Researcher: The target is an ASCH domain-containing protein from Porphyromonas, possibly just one domain of it: MKITYNGKEHEAYALVMKRENALEILNGTKRVEIRAFTEFYDRMFLDMDIVAKNERDPEHFESPMKKTYCAHFYTMNKKAPWYLDVSIDNIGIASLVEEDIKWLNETYDFHDFDNEWQQFVGKPDDEIPSFYYLGIEKVLQHEGL

The starting design is a 63-residue minibinder: MEEKIEALEDALRRYASAILSGAPKRKVRAALKRIARAMRALSPEALRSLGFDPDSPGFRQRR

A model of the two together, with the target as the first chain:
């Protein structure tokens, strides 16, 4: 989708969010957003033309991550509508492994998964849960929060 | 640095092998996760020298 900020249009991810999580972003205590590593979010965060190109020519891999650097967080609750627009400094894929969780700790002060990775030590890579992360750079604008 | 570049190259080989061998989607997705981790470990300069865009650019500006 597109948002307008300071008279210019910007491409943005449209993402539903709970009000309390949006308030943490607004207050600066939440610096990263987590989304499931699923086909639904693949279509949102990946350029599927690049994904298809990589499958045709796997020896010349290109990163398929979209170069969209805004997010529009909103509620579907029409009785108390709000939105929150942010800029994003990074988007990627991480797994419930020690290395990735420690990286999130250091980079975004994100500790929600500190006790979640230990149960997967020794598991094959395709059995370890993964997720998209969106690094939040700054709040651009908001209404109703 | 050289170890981190080798990790990316190994991850890229695993991805290509999975595609060319017709591996299940879960194996291909696992290879993608290895690539993502290896790229994250490299400096922007190293990624650029390997032919990748190192920035997470937006309407902006570098972090």
């Amino acid at each position: 989708m597109k948002i307008t900020y300071n008279g210019k249009e910007h491409e943005a991810y449209a993402l539903v969010m709970k009000r309390e999580n949006a308030l943490e972003i607004l207050n600066g205590t939440k610096r990263v957003e987590i989304r499931a590593f699923t086909e639904f979010y693949d279509r949102m965060f990946l350029d599927m033309d690049i994904v298809a190109k990589n499958e045709r020519d796997p020896e010349h891999f290109e990163s398929p991550m979209k170069k969209t650097y805004c997010a529009h967080f909103y509620t579907m609750n029409k009785k108390a509508p709000w939105y929150l627009d942010v800029s994003i400094d990074n988007i990627g894929i991480a797994s419930l492994v020690e290395e990735d969780i420690k990286w999130l700790n250091e980079t975004y002060d994100f500790h929600d998964f500190d006790n979640e990775w230990q149960q997967f030590v020794g598991k094959p890579d395709d059995e370890i849960p993964s997720f998209y992360y969106l690094g939040i750079e700054k709040v651009l604008q908001h209404e109703g929060l | 640095m050289e170890e981190k570049i080798e990790a990316l190259e190994d991850a890229l080989r695993r991805y290509a092998s999975a595609i060319l061998s017709g591996a299940p989607k879960r194996k291909v997705r696992a290879a993608l996760k290895r690539i993502a981790r290896a790229m994250r470990a490299l400096s922007p300069e190293a990624l650029r020298s390997l032919g990748f865009d190192p920035d997470s650019p937006g309407f902006r500006q570098r972090r």

How does it sit?

Modeller: All structures and binding effects here are computed predictions, not measurements. The binder uses two helices and a trailing loop. Its L12, Y15, L32, I35, M39 and F52 surround target F61, while Y15, A16, I19 and L20 cover target P58. Its second helix also pairs positive side chains with the target's acids: R26 and K27 with D126, R29 with D42, R34 with D125, and R37 and R40 with D100. In the binder's loop, D53 pairs with target K67 and R60 with target E137.

Researcher: With that as the template, what does A30T/F52W do?

Modeller: Predicted binding is reduced. In the second helix, A30 lies against target D125 and D126, whereas threonine keeps only D125. The loop tryptophan still meets target F61, but the pose shifts and binder M39 loses that ring. Either larger side chain could be responsible.

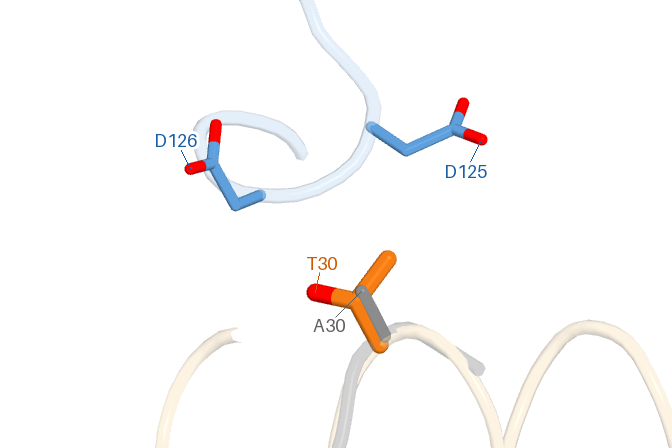
A30T beside target D125 and D126, with the old side chain in gray, the new one in orange and target residues in blue. The close-ups each come from a single predicted structure, whose polar contacts are dashed; the text counts only contacts that most of the models share.

Researcher: What about K27D/R29P?

Modeller: The modelled interaction gets much weaker, and no reliable pose emerges. K27 forms a salt bridge with target D126, while R29 forms one with target D42 and hydrogen-bonds to the backbone of target F37. Aspartate would put like charges together, and proline would remove the arginine's bonds and probably disrupt the helix.

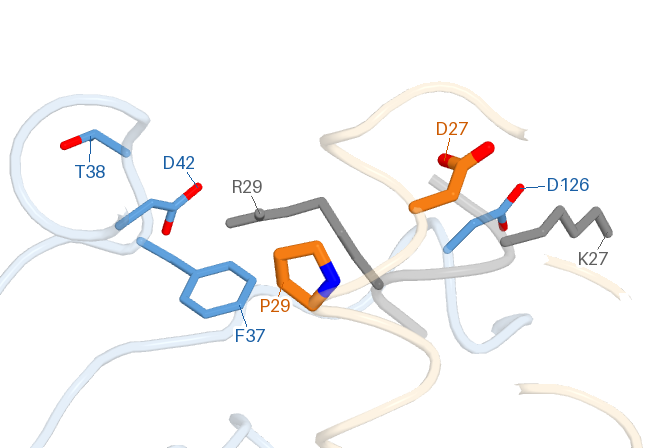
R29P and K27D with target F37, T38, D42 and D126.

Researcher: And G58V/R63N, in the loop?

Modeller: This variant is a poorer predicted binder. G58 only grazes target Y69, valine rests on target M65, and position 63 makes no lasting contact either way. Other loop residues even gain contacts, so the contacts don't explain the decline.

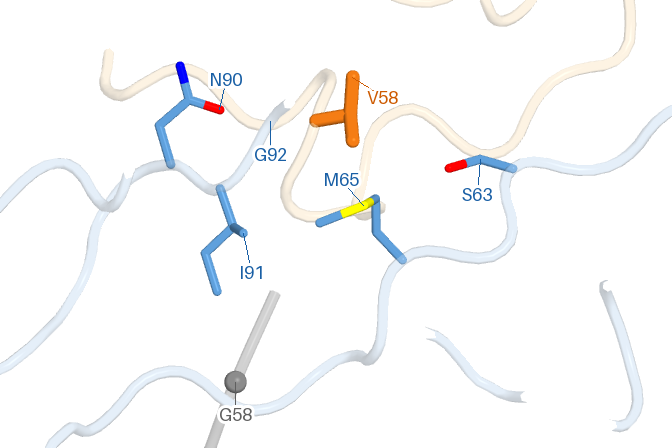
G58V near target S63, M65, N90, I91 and G92, with the old binder overlaid on the new pose.

Researcher: How does P57M fare?

Modeller: Predicted binding is essentially unchanged, and the template keeps proline. Methionine reaches target S63 where proline has no steady partner, but touching this small polar residue apparently adds little.

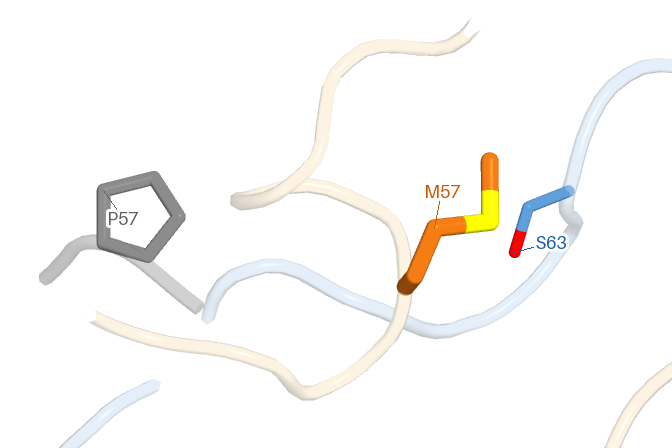
P57M near target S63, with the old binder overlaid on the new pose.

Researcher: What happens with A36M?

Modeller: Predicted binding is improved, and this variant becomes the template. From the second helix, alanine hardly reaches target I93, while methionine packs against target F61, M65 and I93. Binder L32 also gains target P64 and I93, although binder D53 loses its salt bridge. The long, flexible side chain seems to fill spare room on a hydrophobic patch.

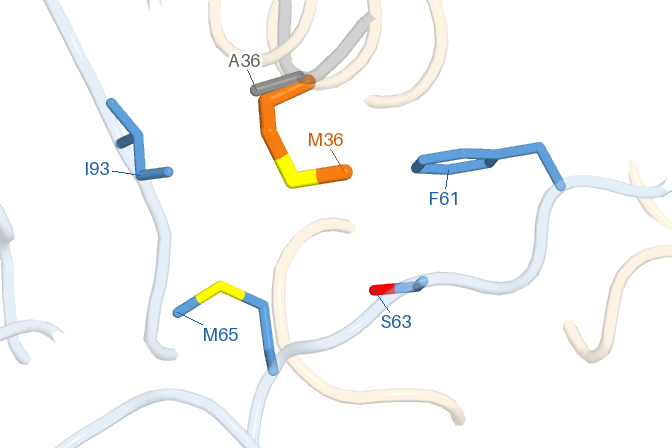
A36M with target F61, S63, M65 and I93.

Researcher: What does R34N/M39H do?

Modeller: It is expected to be a weaker binder. At 34, a salt bridge to target D125 becomes a hydrogen bond. At 39, the more polar histidine gives up methionine's packing on target F61. Either loss could account for the result.

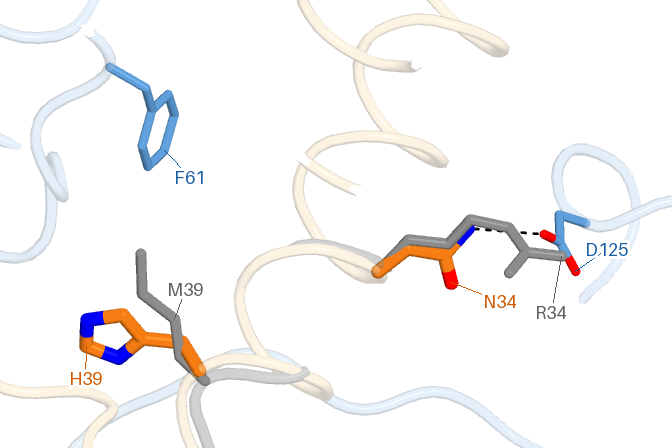
R34N and M39H with target F61 and D125.

Researcher: And M36L/F59Y?

Modeller: The modelled interaction gets weaker. Leucine keeps target M65 and I93 but misses F61, perhaps because it is shorter and branched. In the loop, residue 59 moves from target S63 to N90, so the decline can't be assigned to leucine alone.

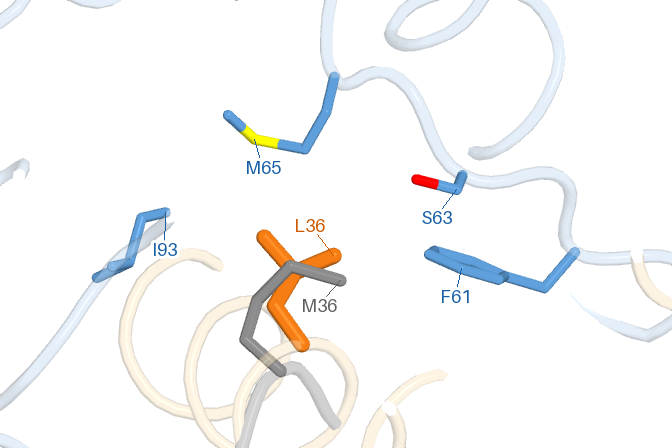
M36L with target F61, S63, M65 and I93.

Researcher: What about I35R?

Modeller: Predicted binding is sharply reduced, with no dependable pose. I35 belongs to the hydrophobic group around target F61. A long, charged side chain probably fits badly there, since burying a charge without a partner is costly.

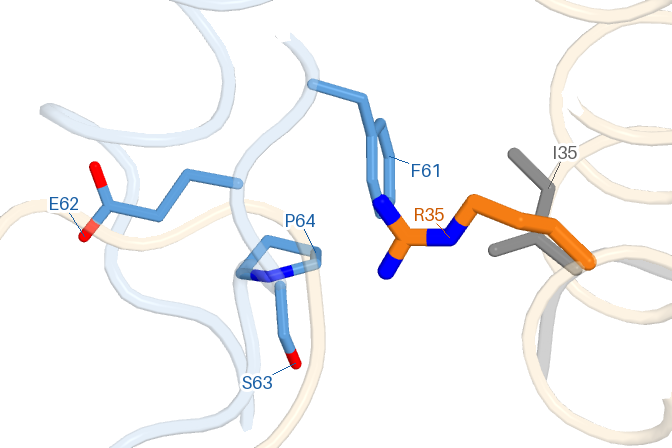
I35R near target F61, E62, S63 and P64, with the variant overlaid on the earlier pose.

Researcher: How does A16L/L32R turn out?

Modeller: This is a far poorer predicted binder, and its placement is uncertain. In the template, A16 of the first helix sits against target P58, and L32 covers target F61, P64 and I93. Leucine may crowd the first site, and arginine would bring charge into the second.

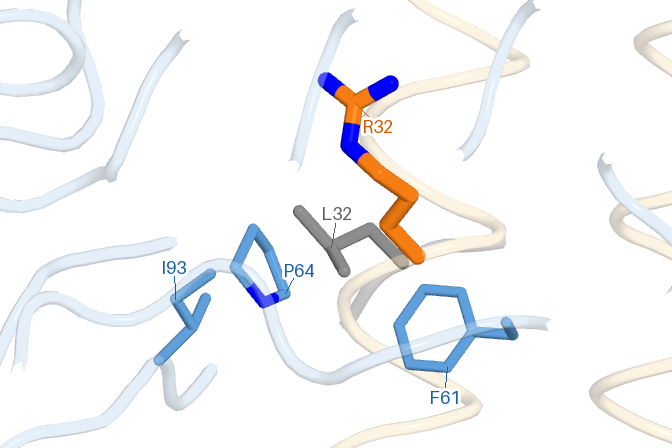
L32R near target F61, P64 and I93, with the variant overlaid on the earlier pose.

Researcher: What does I19V/K33Q do?

Modeller: The modelled interaction gets stronger, so both changes enter the template. Valine keeps isoleucine's contacts with target E55 and P58. K33 hydrogen-bonds to target S130 and the backbone of D125 and I128, whereas glutamine lies along the target strand at I93, A94 and S95 and hydrogen-bonds to D100. Binder L20 gains target E59, and binder D53 recovers its salt bridge. The new contacts suggest glutamine matters more, but neither change appears alone.

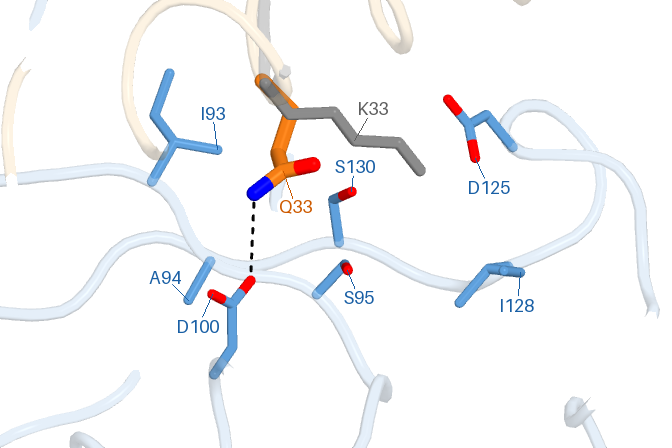
K33Q with target I93, A94, S95, D100, D125, I128 and S130.

Researcher: And Q33M/D53E?

Modeller: Predicted binding is reduced. Methionine keeps target I93 and S95 but loses A94 and the hydrogen bond to D100. In the loop, glutamate trades the salt bridge with target K67 for a hydrogen bond through its own backbone, and binder G58 loses a backbone bond to target I91. Both changes may contribute.

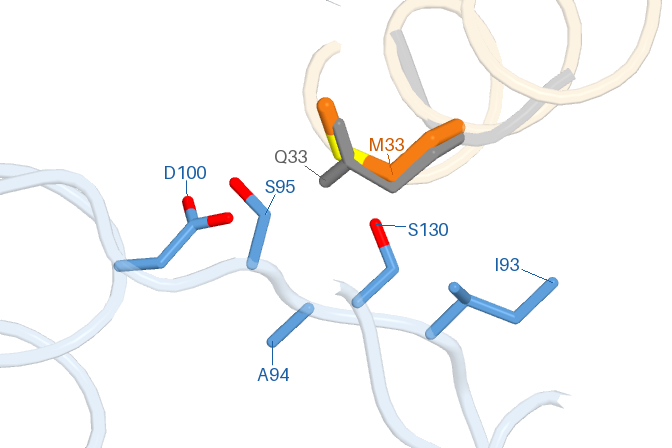
Q33M with target I93, A94, S95, D100 and S130.

Researcher: What about L20K/Q33F?

Modeller: It is expected to be a much weaker binder. Lysine keeps leucine's contacts and adds a salt bridge to target E59. Phenylalanine, however, keeps only I93 of glutamine's partners and turns toward target F37 and S130. Binder D53 and D55 also lose target K67. The ring may suit this partly polar site poorly, though its effect isn't isolated.

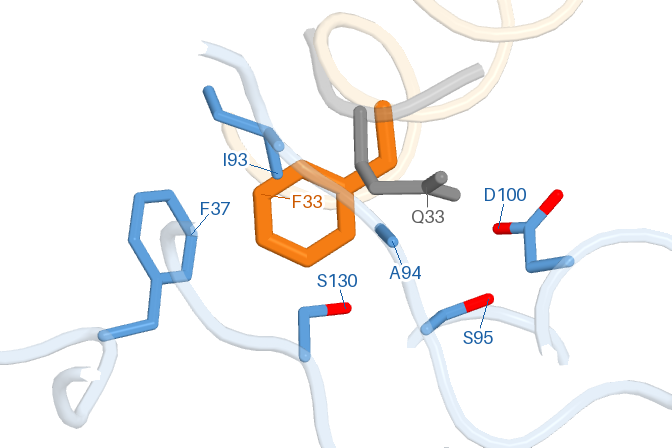
Q33F with target F37, I93, A94, S95, D100 and S130.

Researcher: How does F59I fare?

Modeller: There is no real difference in predicted binding, and the template stays. In the loop, phenylalanine rests against target N90 and W103, while isoleucine only brushes target D89 and N90. The ring's packing appears dispensable.

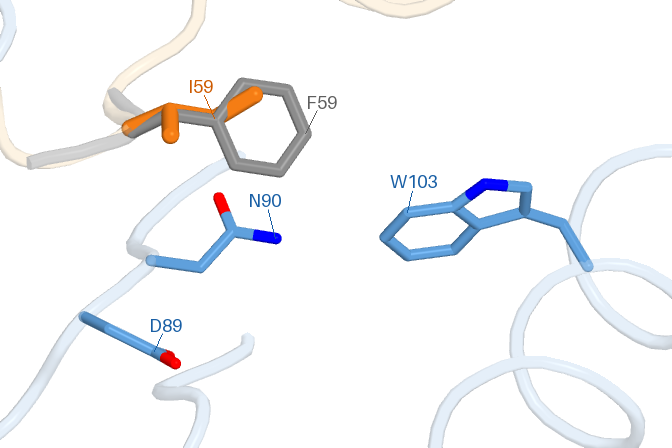
F59I with target D89, N90 and W103.

Researcher: And R26Y?

Modeller: The variant is a poorer predicted binder. Tyrosine still lies against target D126 but cannot form arginine's salt bridge, which suggests that charge matters here beyond simple contact. Binder D55 also loses target K67.

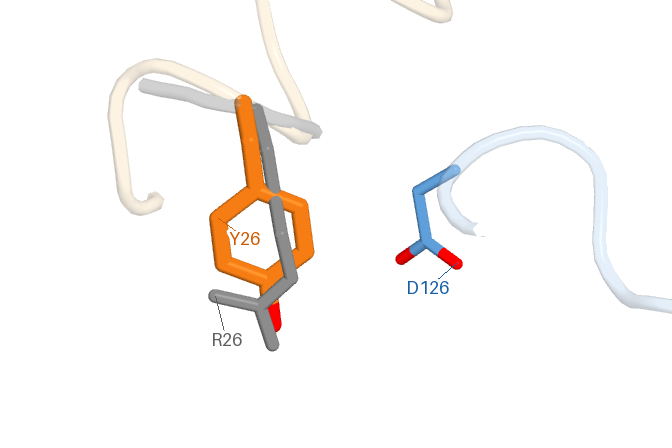
R26Y with target D126.

Researcher: What happens with K27R/R29Q?

Modeller: Predicted binding is greatly reduced. Arginine at 27 keeps the charge yet scarcely reaches target D126, and binder R26 loses its salt bridge there too. Glutamine at 29 still touches target F37 but loses both the bond to its backbone and the salt bridge to target D42. These charge pairs seem to anchor this end of the helix together.

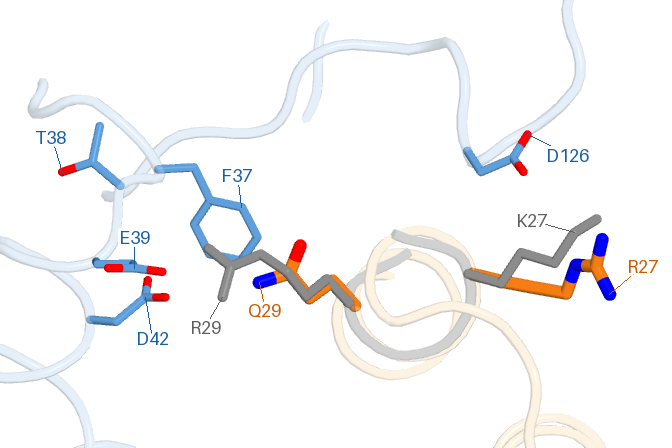
R29Q and K27R with target F37, T38, E39, D42 and D126.

Researcher: What does R37K do?

Modeller: The modelled interaction gets weaker. Lysine forms salt bridges with both target E99 and D100, but loses arginine's hydrogen bond to target S95, and binder Q33 loses S95 as well. Arginine's broad, branched tip may hold this arrangement together in a way that charge alone cannot.

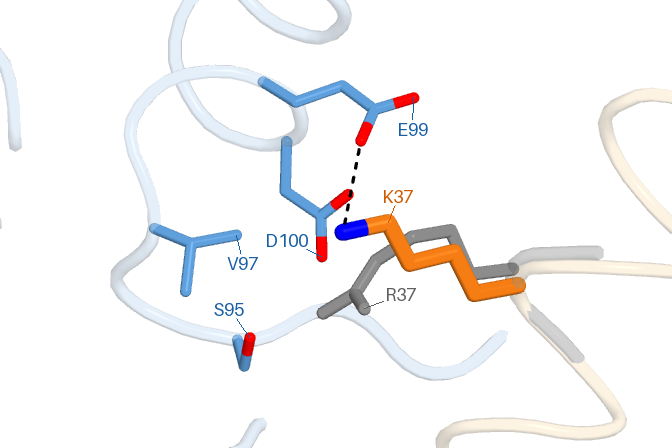
R37K with target S95, V97, E99 and D100.

Researcher: And R26H/G58D?

Modeller: Predicted binding is reduced. Histidine makes a hydrogen bond to target D126 in place of the salt bridge. Aspartate at 58 loses glycine's backbone bond to target I91 and finds no steady partner, while binder D55 and S56 lose target K67 and S63. Either site could explain the decline.

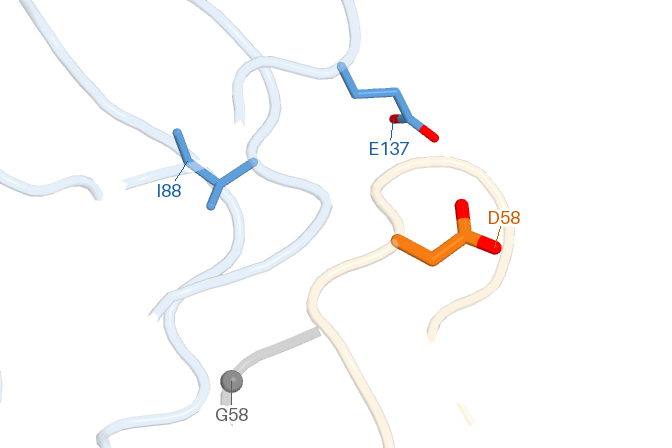
G58D with target I88 and E137, with the old binder overlaid on the new pose.

Researcher: What about M39Y/G58I?

Modeller: This is expected to be a weaker binder. Tyrosine loses methionine's packing on target F61. Isoleucine loses the backbone bond to target I91, and binder D55 and S56 again lose their partners. Glycine may permit a loop shape that larger residues resist, but every variant at 58 carries a second change.

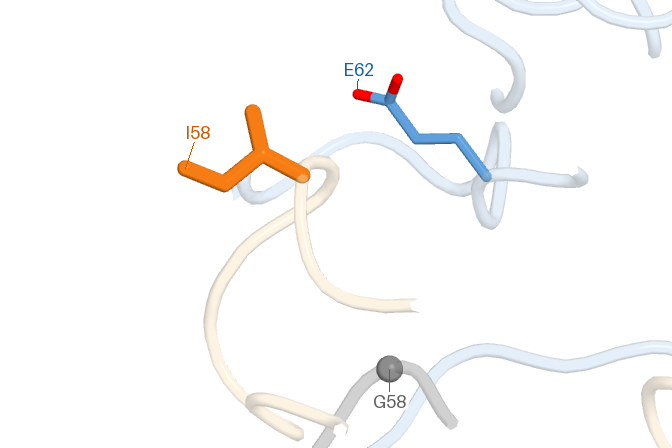
G58I with target E62, with the old binder overlaid on the new pose.

Researcher: Which design is best overall?

Modeller: The template carrying I19V/K33Q/A36M is a far better predicted binder than the start, and its interface is modelled with confidence.

Its sequence is: MEEKIEALEDALRRYASAVLSGAPKRKVRAALQRIMRAMRALSPEALRSLGFDPDSPGFRQRR

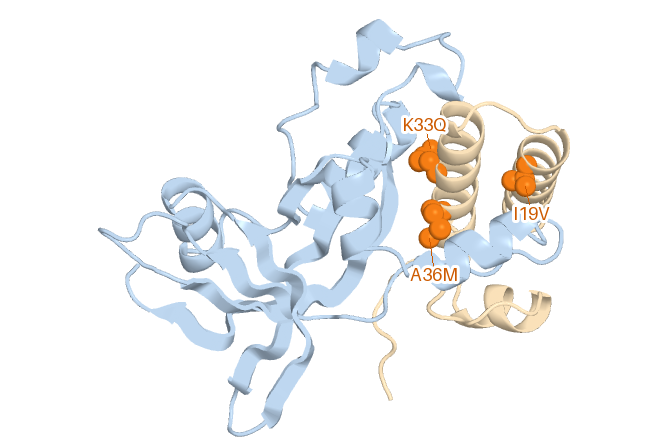
The final complex, with the target in pale blue, the binder in pale orange and the side chains that differ from the start as orange spheres.

Researcher: What does this target want from a binder?

Modeller: The predictions favor a hydrophobic center around target F61, supplied by binder L12, Y15, L32, I35 and M39, with methionine at 36 extending it over target M65 and I93. Binder Y15, A16, V19 and L20 cover target P58.

Beside that center, they favor positive side chains facing the target's acids: binder R26 and K27 at D126, R29 at D42, R34 at D125, and R37 and R40 at D100. Single changes support arginine over tyrosine at 26 and over lysine at 37. From paired changes, the evidence leans toward glutamine at 33, which can both pack along the target strand and bond to D100, and toward glycine at 58. Binder positions 57 and 59 tolerate methionine and isoleucine, respectively.

The predictions argue against putting charge into the hydrophobic center, especially at binder position 35, and against giving up the salt bridges at 26, 27 and 29. Less certainly, they disfavor proline in the second helix, rings at 33 or 39, and larger side chains at 16, 30 or 58.